# Side-chain replacements in a minibinder against a DUF4440 domain-containing protein

The site on this DUF4440 domain-containing protein mixes aliphatic and aromatic side chains with charged residues and loops rich in serine and threonine. A binder must cover the nonpolar surface while compensating for the water that nearby polar groups lose. All structures and binding effects described here come from computational prediction rather than measurement.

Target sequence: MTAAQLQEHLHSLEERLLHPDREKDRKELTSLLASDFKEFCTSGRIFNINQLSHALQTSSARPATMSHFYVTALGEGAALATYHITTANSTSHHSSIWVQRNNRWQMLFHQGTIAA

Starting binder sequence: SRSFYFYRGYLHLLLIMRGVYESGAPPEYEERLDAAVDRFERESPDDVEAFRRLLEEAYRILQEARAS

Co-folded model of the target and the binder:
Amino acid sequence: MTAAQLQEHLHSLEERLLHPDREKDRKELTSLLASDFKEFCTSGRIFNINQLSHALQTSSARPATMSHFYVTALGEGAALATYHITTANSTSHHSSIWVQRNNRWQMLFHQGTIAA
Amino acid sequence: SRSFYFYRGYLHLLLIMRGVYESGAPPEYEERLDAAVDRFERESPDDVEAFRRLLEEAYRILQEARAS
């Protein structure tokens, strides 16, 4: 798989995760997350459910689009994806680490922050 | 319709769902989880408070599945 093919592939996986309501098989969709998947907040800890719910309350439910999608290889079977997600009233910057295990790319880590 | 604009909320839901699917618990836990997600998508897919309640319910199902 070339670098351009890897970028296109991971972009397509991230688009599926952005639009989960379009998926017919939720079990298959969850397989995109590695068994040891972690999401980190600014403090380096996973958001508790109240903090996540508060962030959702300040957000629009409007359609979201993904842009500025770039992949950086991190060595054999590992890649960093960086991108923007834009809604009607916000833009956020996102980073994901993907790893290839058993010939399947899986998201190991994700972090996002709201841009002003 | 897209009830989730912010990626992190849905990633968290997927993590909870995967935990239930992989728990080895009796199948009723998966059935309860899927029914809760289906209900949210059918009745209130754009409602932030309904999504928050879904996350709370999903987490309770996961905790019960792990304890089963």

The 68-residue starting design lays its first helix across the site, with further contacts from helices 2 and 3. It serves as the initial running best, and each trial modifies the running best and is compared with it.

Trial 1. Met17→Glu underperforms the running best in silico by a wide margin. The helix 1 methionine rests against target Arg26, and the variant has no reliable modelled pose. Although glutamate could in principle pair with arginine, the result suggests that nonpolar packing suits this position better.

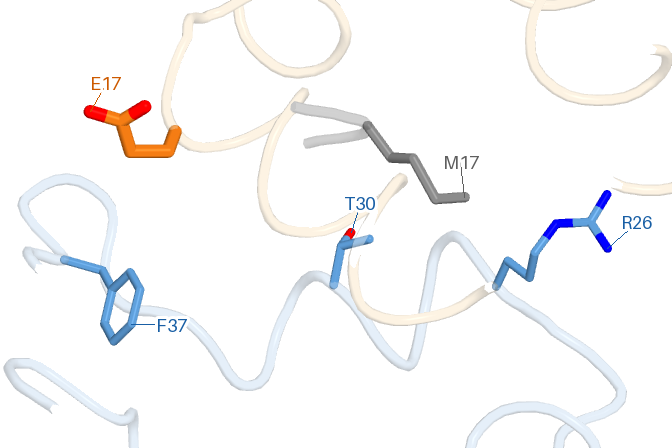
Met17→Glu near target Arg26, Thr30 and Phe37, with the old side chain gray, the new one orange and target residues blue. Each close-up shows one of several predicted models, with close polar atoms joined by dashes; the description keeps to bonds found in a majority of the models.

Trial 2. With Tyr5→Arg/Glu41→Trp, the design greatly underperforms in silico. Binder Tyr5, in the N-terminal loop, touches target Ser59, while binder Glu41 in helix 2 has no consistent partner. The variant cannot be placed with confidence, and neither replacement can be singled out as the cause.

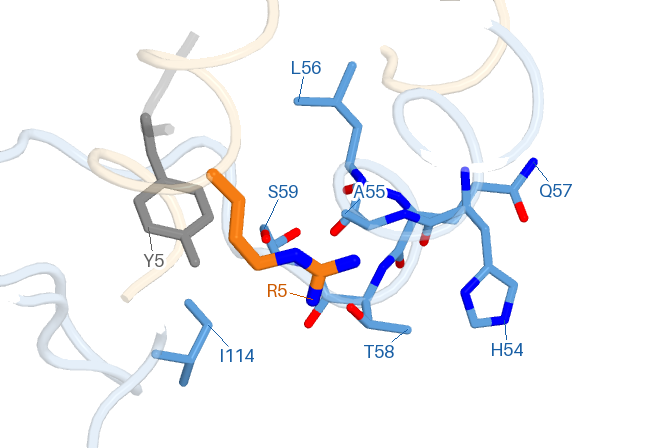
Tyr5→Arg beside the target segment from His54 to Ser59.

Trial 3. Leu14→Phe also underperforms heavily in silico. This helix 1 leucine sits against target Leu29 and Thr30, and no dependable pose emerges with phenylalanine. Both side chains are hydrophobic, so the size or shape of the ring is the likely difficulty.

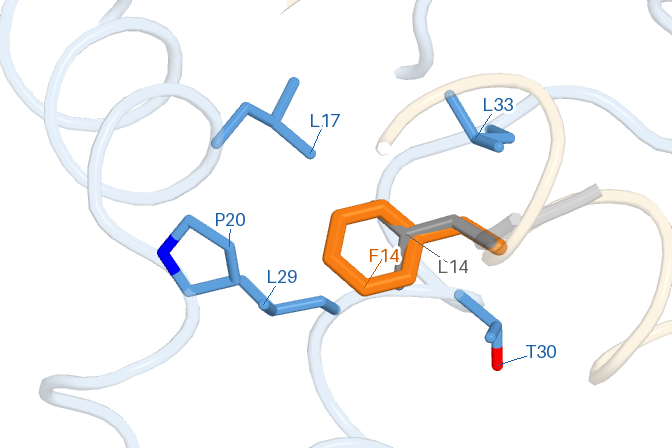
Leu14→Phe among target Leu17, Pro20, Leu29, Thr30 and Leu33.

Trial 4. Arg2→Asn/Phe6→Gln outperforms the running best in silico, and both replacements are carried forward. In the binder's loop, Arg2 has no regular contact, whereas Asn2 lies against target Ser59 and hydrogen-bonds to its backbone. In helix 1, Gln6 gives up phenylalanine's packing against target Leu56 and only grazes the surface around target Ala61. Binder Ser3 also gains hydrogen bonds to target Ile85 and Ser90. Better anchoring of the loop may explain the gain, though this trial does not separate the two replacements.

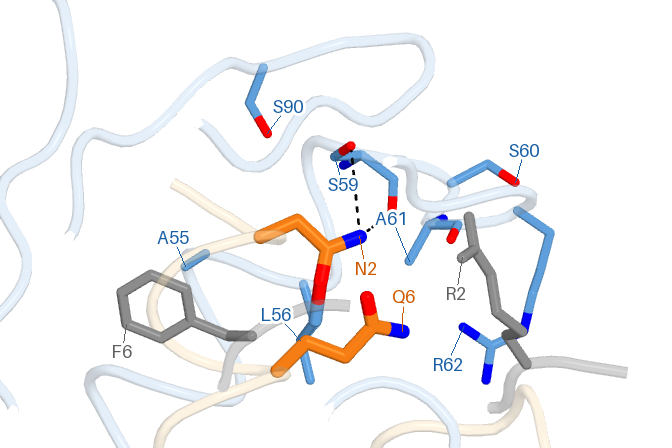
Arg2→Asn/Phe6→Gln with target Leu56, Ser59, Ala61, Arg62 and Ser90.

Trial 5. The pair Ser1→Glu/Arg18→Ile underperforms severely in silico. The terminal serine touches target Ile114, and the helix 1 arginine contacts target Thr30 while hydrogen-bonding to the backbone of target Leu33 and Ala34. The variant's placement is uncertain. Isoleucine's side chain cannot make those bonds, which is a plausible cause, but the terminal replacement may contribute.

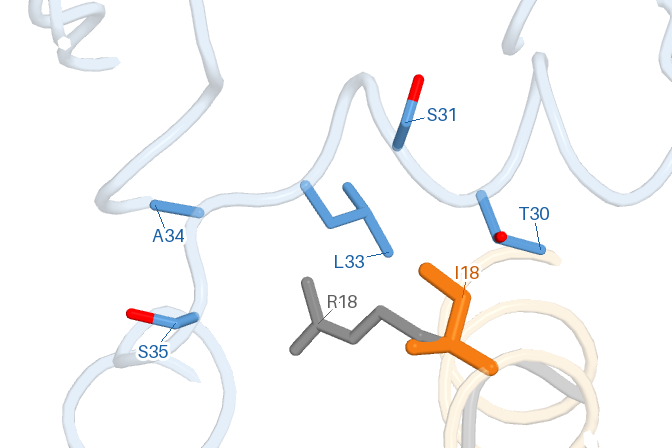
Arg18→Ile near target Thr30, Leu33 and Ala34.

Trial 6. Asn2→Ser underperforms in silico. Serine still touches target Ser59 but loses the hydrogen bond to its backbone, perhaps because it is shorter. New contacts elsewhere, including a bond from binder Gln6 to the backbone of target Ala61, apparently do not compensate. This supports a contribution from asparagine itself.

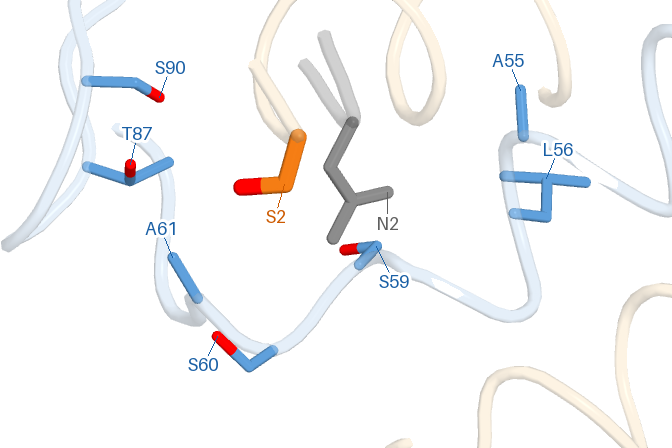
Asn2→Ser beside target Ser59, Ser60 and Ala61.

Trial 7. Glu30→Arg/Arg52→Gln underperforms by a large margin in silico. Binder Glu30 in helix 2 forms a salt bridge with target Lys27, and binder Arg52 in helix 3 leans on target Ser53. No convincing complex is predicted for the variant. Turning the salt bridge into a pair of positive charges is a likely cost, although its effect is not isolated.

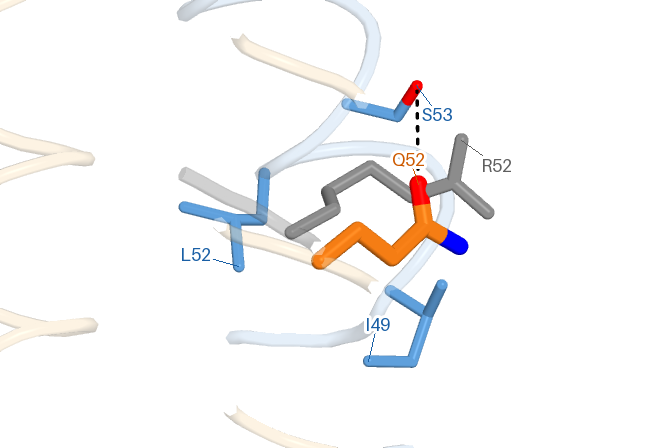
Arg52→Gln with target Ile49, Leu52 and Ser53.

Trial 8. Arg18→Gln outperforms the running best in silico and is retained. Glutamine keeps the contact with target Thr30 and hydrogen-bonds to the backbone of that residue and of target Leu33. The pose shifts: binder Tyr7 and His12 gain hydrogen bonds to target Tyr83 and Glu39, respectively, while binder Ser3 loses its bonds from trial 4. A shorter donor may let helix 1 settle differently while still satisfying the target backbone.

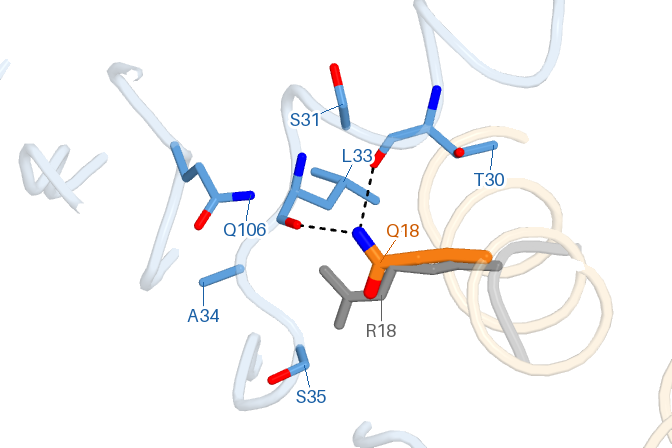
Arg18→Gln near target Thr30, Ser31, Leu33 and Ala34.

Trial 9. Ser3→Tyr roughly matches the running best in silico and is not adopted. The loop serine now touches target Ala61, whereas tyrosine finds no lasting partner, so that contact seems to matter little.

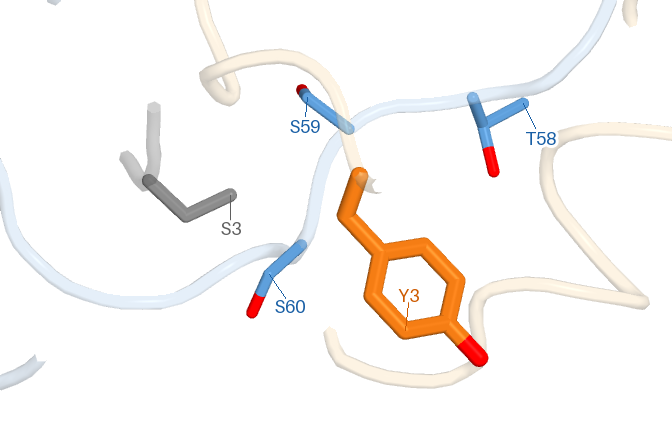
Ser3→Tyr beside target Thr58, Ser59 and Ser60.

Trial 10. The Tyr21→Gln variant strongly underperforms in silico. The helix 1 tyrosine lies against target Lys27 and Thr30, and without it the model gives no reliable pose. Glutamine probably cannot supply the broad packing surface of the ring.

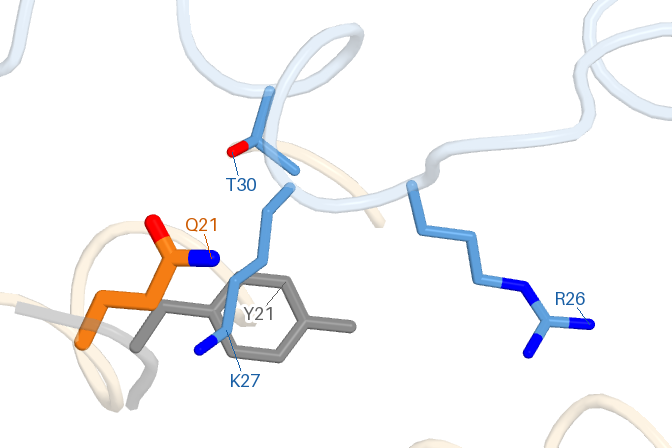
Tyr21→Gln with target Arg26, Lys27 and Thr30.

Trial 11. Combining Arg8→Lys/Leu14→Ser gives a design that greatly underperforms in silico. Binder Arg8 in helix 1 only brushes target Glu39, Thr42 and the Ala55 to Gln57 stretch, while binder Leu14 packs against target Leu29 and Thr30. The variant's pose is unresolved. Loss of the leucine's nonpolar bulk seems the likelier cause, but lysine is not tested alone.

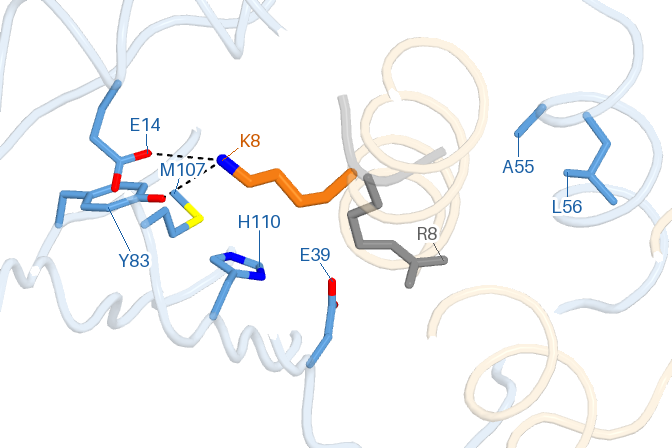
Arg8→Lys among target Glu39, Ala55, Leu56 and His110.

Trial 12. His12→Glu/Glu56→Arg underperforms in silico. The helix 1 histidine hydrogen-bonds to target Glu39 and rests on target Phe47. Glutamate keeps the ring contact but bonds instead to the backbone of target Ser53. In helix 3, the new arginine reaches target His54 from a previously unengaged position. The lost bond to target Glu39 may outweigh these additions, though the two effects are entangled.

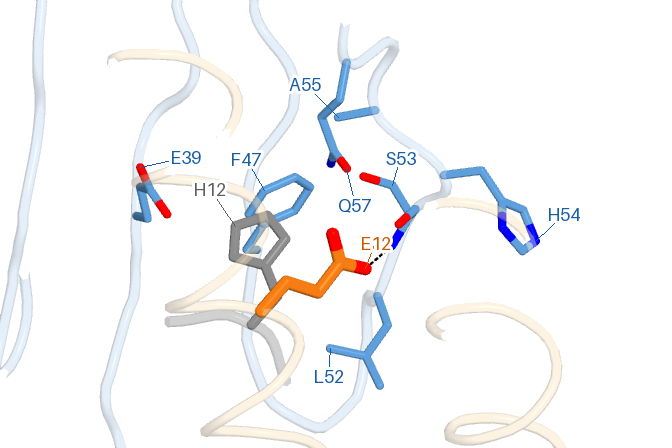
His12→Glu near target Glu39, Phe47 and Ser53.

Trial 13. With Ser1→Met/His12→Tyr, the binder underperforms sharply in silico. Methionine loses serine's faint contacts with target Ala61 and Pro63. Tyrosine preserves the interactions with target Glu39 and Phe47 and adds a bond to the backbone of target Ile46. However, the pose shifts, separating binder Leu11 from target Leu17 and binder Phe51 from target Leu56. The larger ring may displace the helix, although methionine's share is unknown.

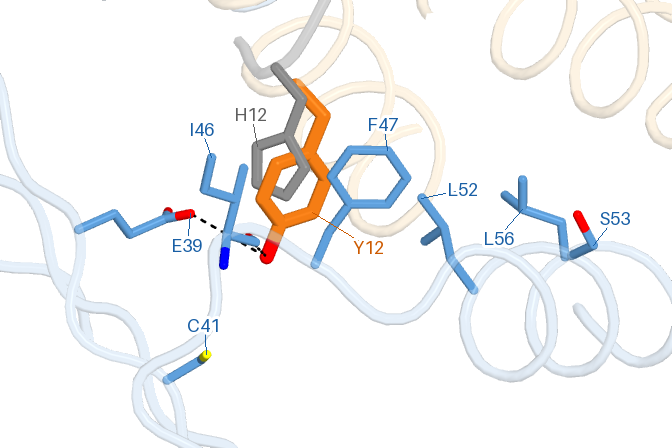
His12→Tyr with target Glu39, Ile46 and Phe47.

Trial 14. Made alone, His12→Phe underperforms by a wide margin in silico. Phenylalanine contacts target Leu52 in place of target Glu39 and Phe47. Binder Tyr7 also loses its bond to target Tyr83, and binder Leu15 its contact with target Ile49. Together, the variants at position 12 suggest that both histidine's compact size and its hydrogen bonding matter.

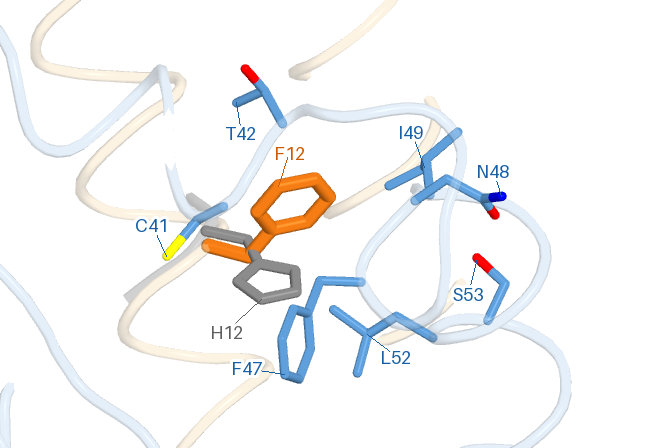
His12→Phe among target Phe47, Ile49 and Leu52.

Trial 15. Arg8→Leu heavily underperforms in silico. The variant lacks a trustworthy pose, and arginine's glancing contacts do not explain so large an effect. One possibility is that leucine is poorly suited to the polar surroundings of target Glu39 and Thr42.

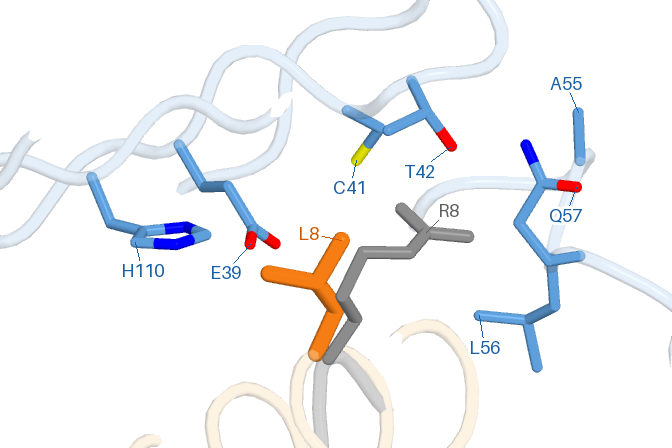
Arg8→Leu near target Glu39, Cys41 and Thr42.

Trial 16. Arg8→Glu outperforms the running best in silico and is carried forward. Glutamate packs against target Glu39 and Cys41 and hydrogen-bonds to both the side chain and backbone of target Thr42. Binder Tyr7 and Leu11 gain contact with target His110, although the tyrosine trades its bond to target Tyr83 for packing and binder Phe51 leaves target Leu56. The new interactions appear to outweigh the like charge of nearby target Glu39.

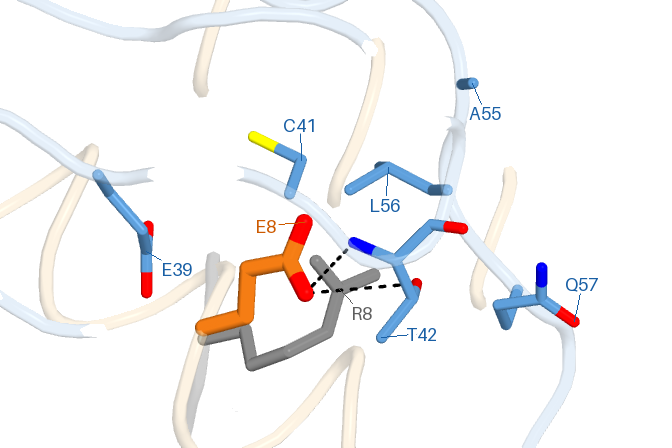
Arg8→Glu beside target Glu39, Cys41 and Thr42.

Trial 17. The Tyr59→Glu variant outperforms in silico and becomes the running best. The helix 3 tyrosine merely skims target Ile49 and Asn50, whereas glutamate lies against target Leu52 and His54 and hydrogen-bonds to the histidine. Binder Asp34 also gains a backbone hydrogen bond to target Arg26. A defined polar partner probably helps to secure helix 3.

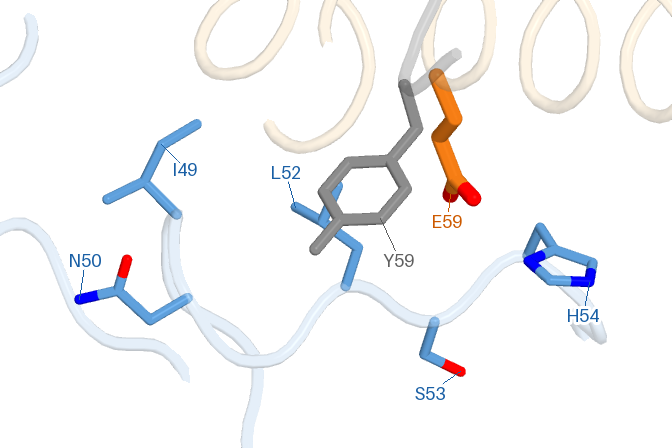
Tyr59→Glu with target Ile49, Asn50, Leu52 and His54.

The best design overall carries Arg2→Asn/Phe6→Gln/Arg8→Glu/Arg18→Gln/Tyr59→Glu. It far outperforms the starting design in silico, and its interface is predicted with confidence.

Final binder sequence: SNSFYQYEGYLHLLLIMQGVYESGAPPEYEERLDAAVDRFERESPDDVEAFRRLLEEAERILQEARAS

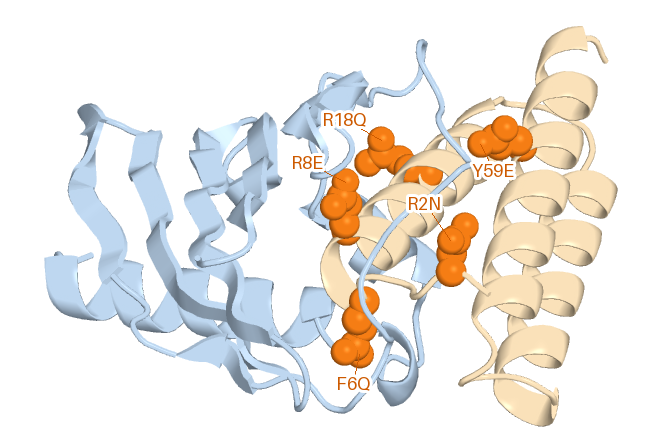
The final complex, with the target pale blue, the binder pale orange and side chains that differ from the start shown as orange spheres.

For this target, the predictions favor a first helix with a closely fitted nonpolar face. Binder Leu11, Leu14 and Leu15 cover target Leu17, Leu29, Phe37 and Phe47, while binder Met17 and Tyr21 lie along target Arg26, Lys27 and Thr30. Binder Tyr7 adds packing and a hydrogen bond to target Glu14. Support for binder positions 7, 11 and 15 comes from modelled contacts alone.

Around that face, the predictions favor polar side chains that reach specific partners: binder Glu8 for target Thr42, binder His12 for target Glu39, binder Gln18 for the backbone of target Thr30 and Leu33, and binder Glu59 for target His54. Acidic residues at binder positions 30, 34, 38 and 41 complement target Arg26 and Lys27. Asparagine is preferred to serine at binder position 2, though its contact does not persist in the final model.

The predictions disfavor phenylalanine at binder positions 12 and 14, leucine at 8, glutamate at 17 and glutamine at 21. Paired replacements also caution, less conclusively, against glutamate or tyrosine at 12, serine at 14, isoleucine at 18 and charge reversal at 30.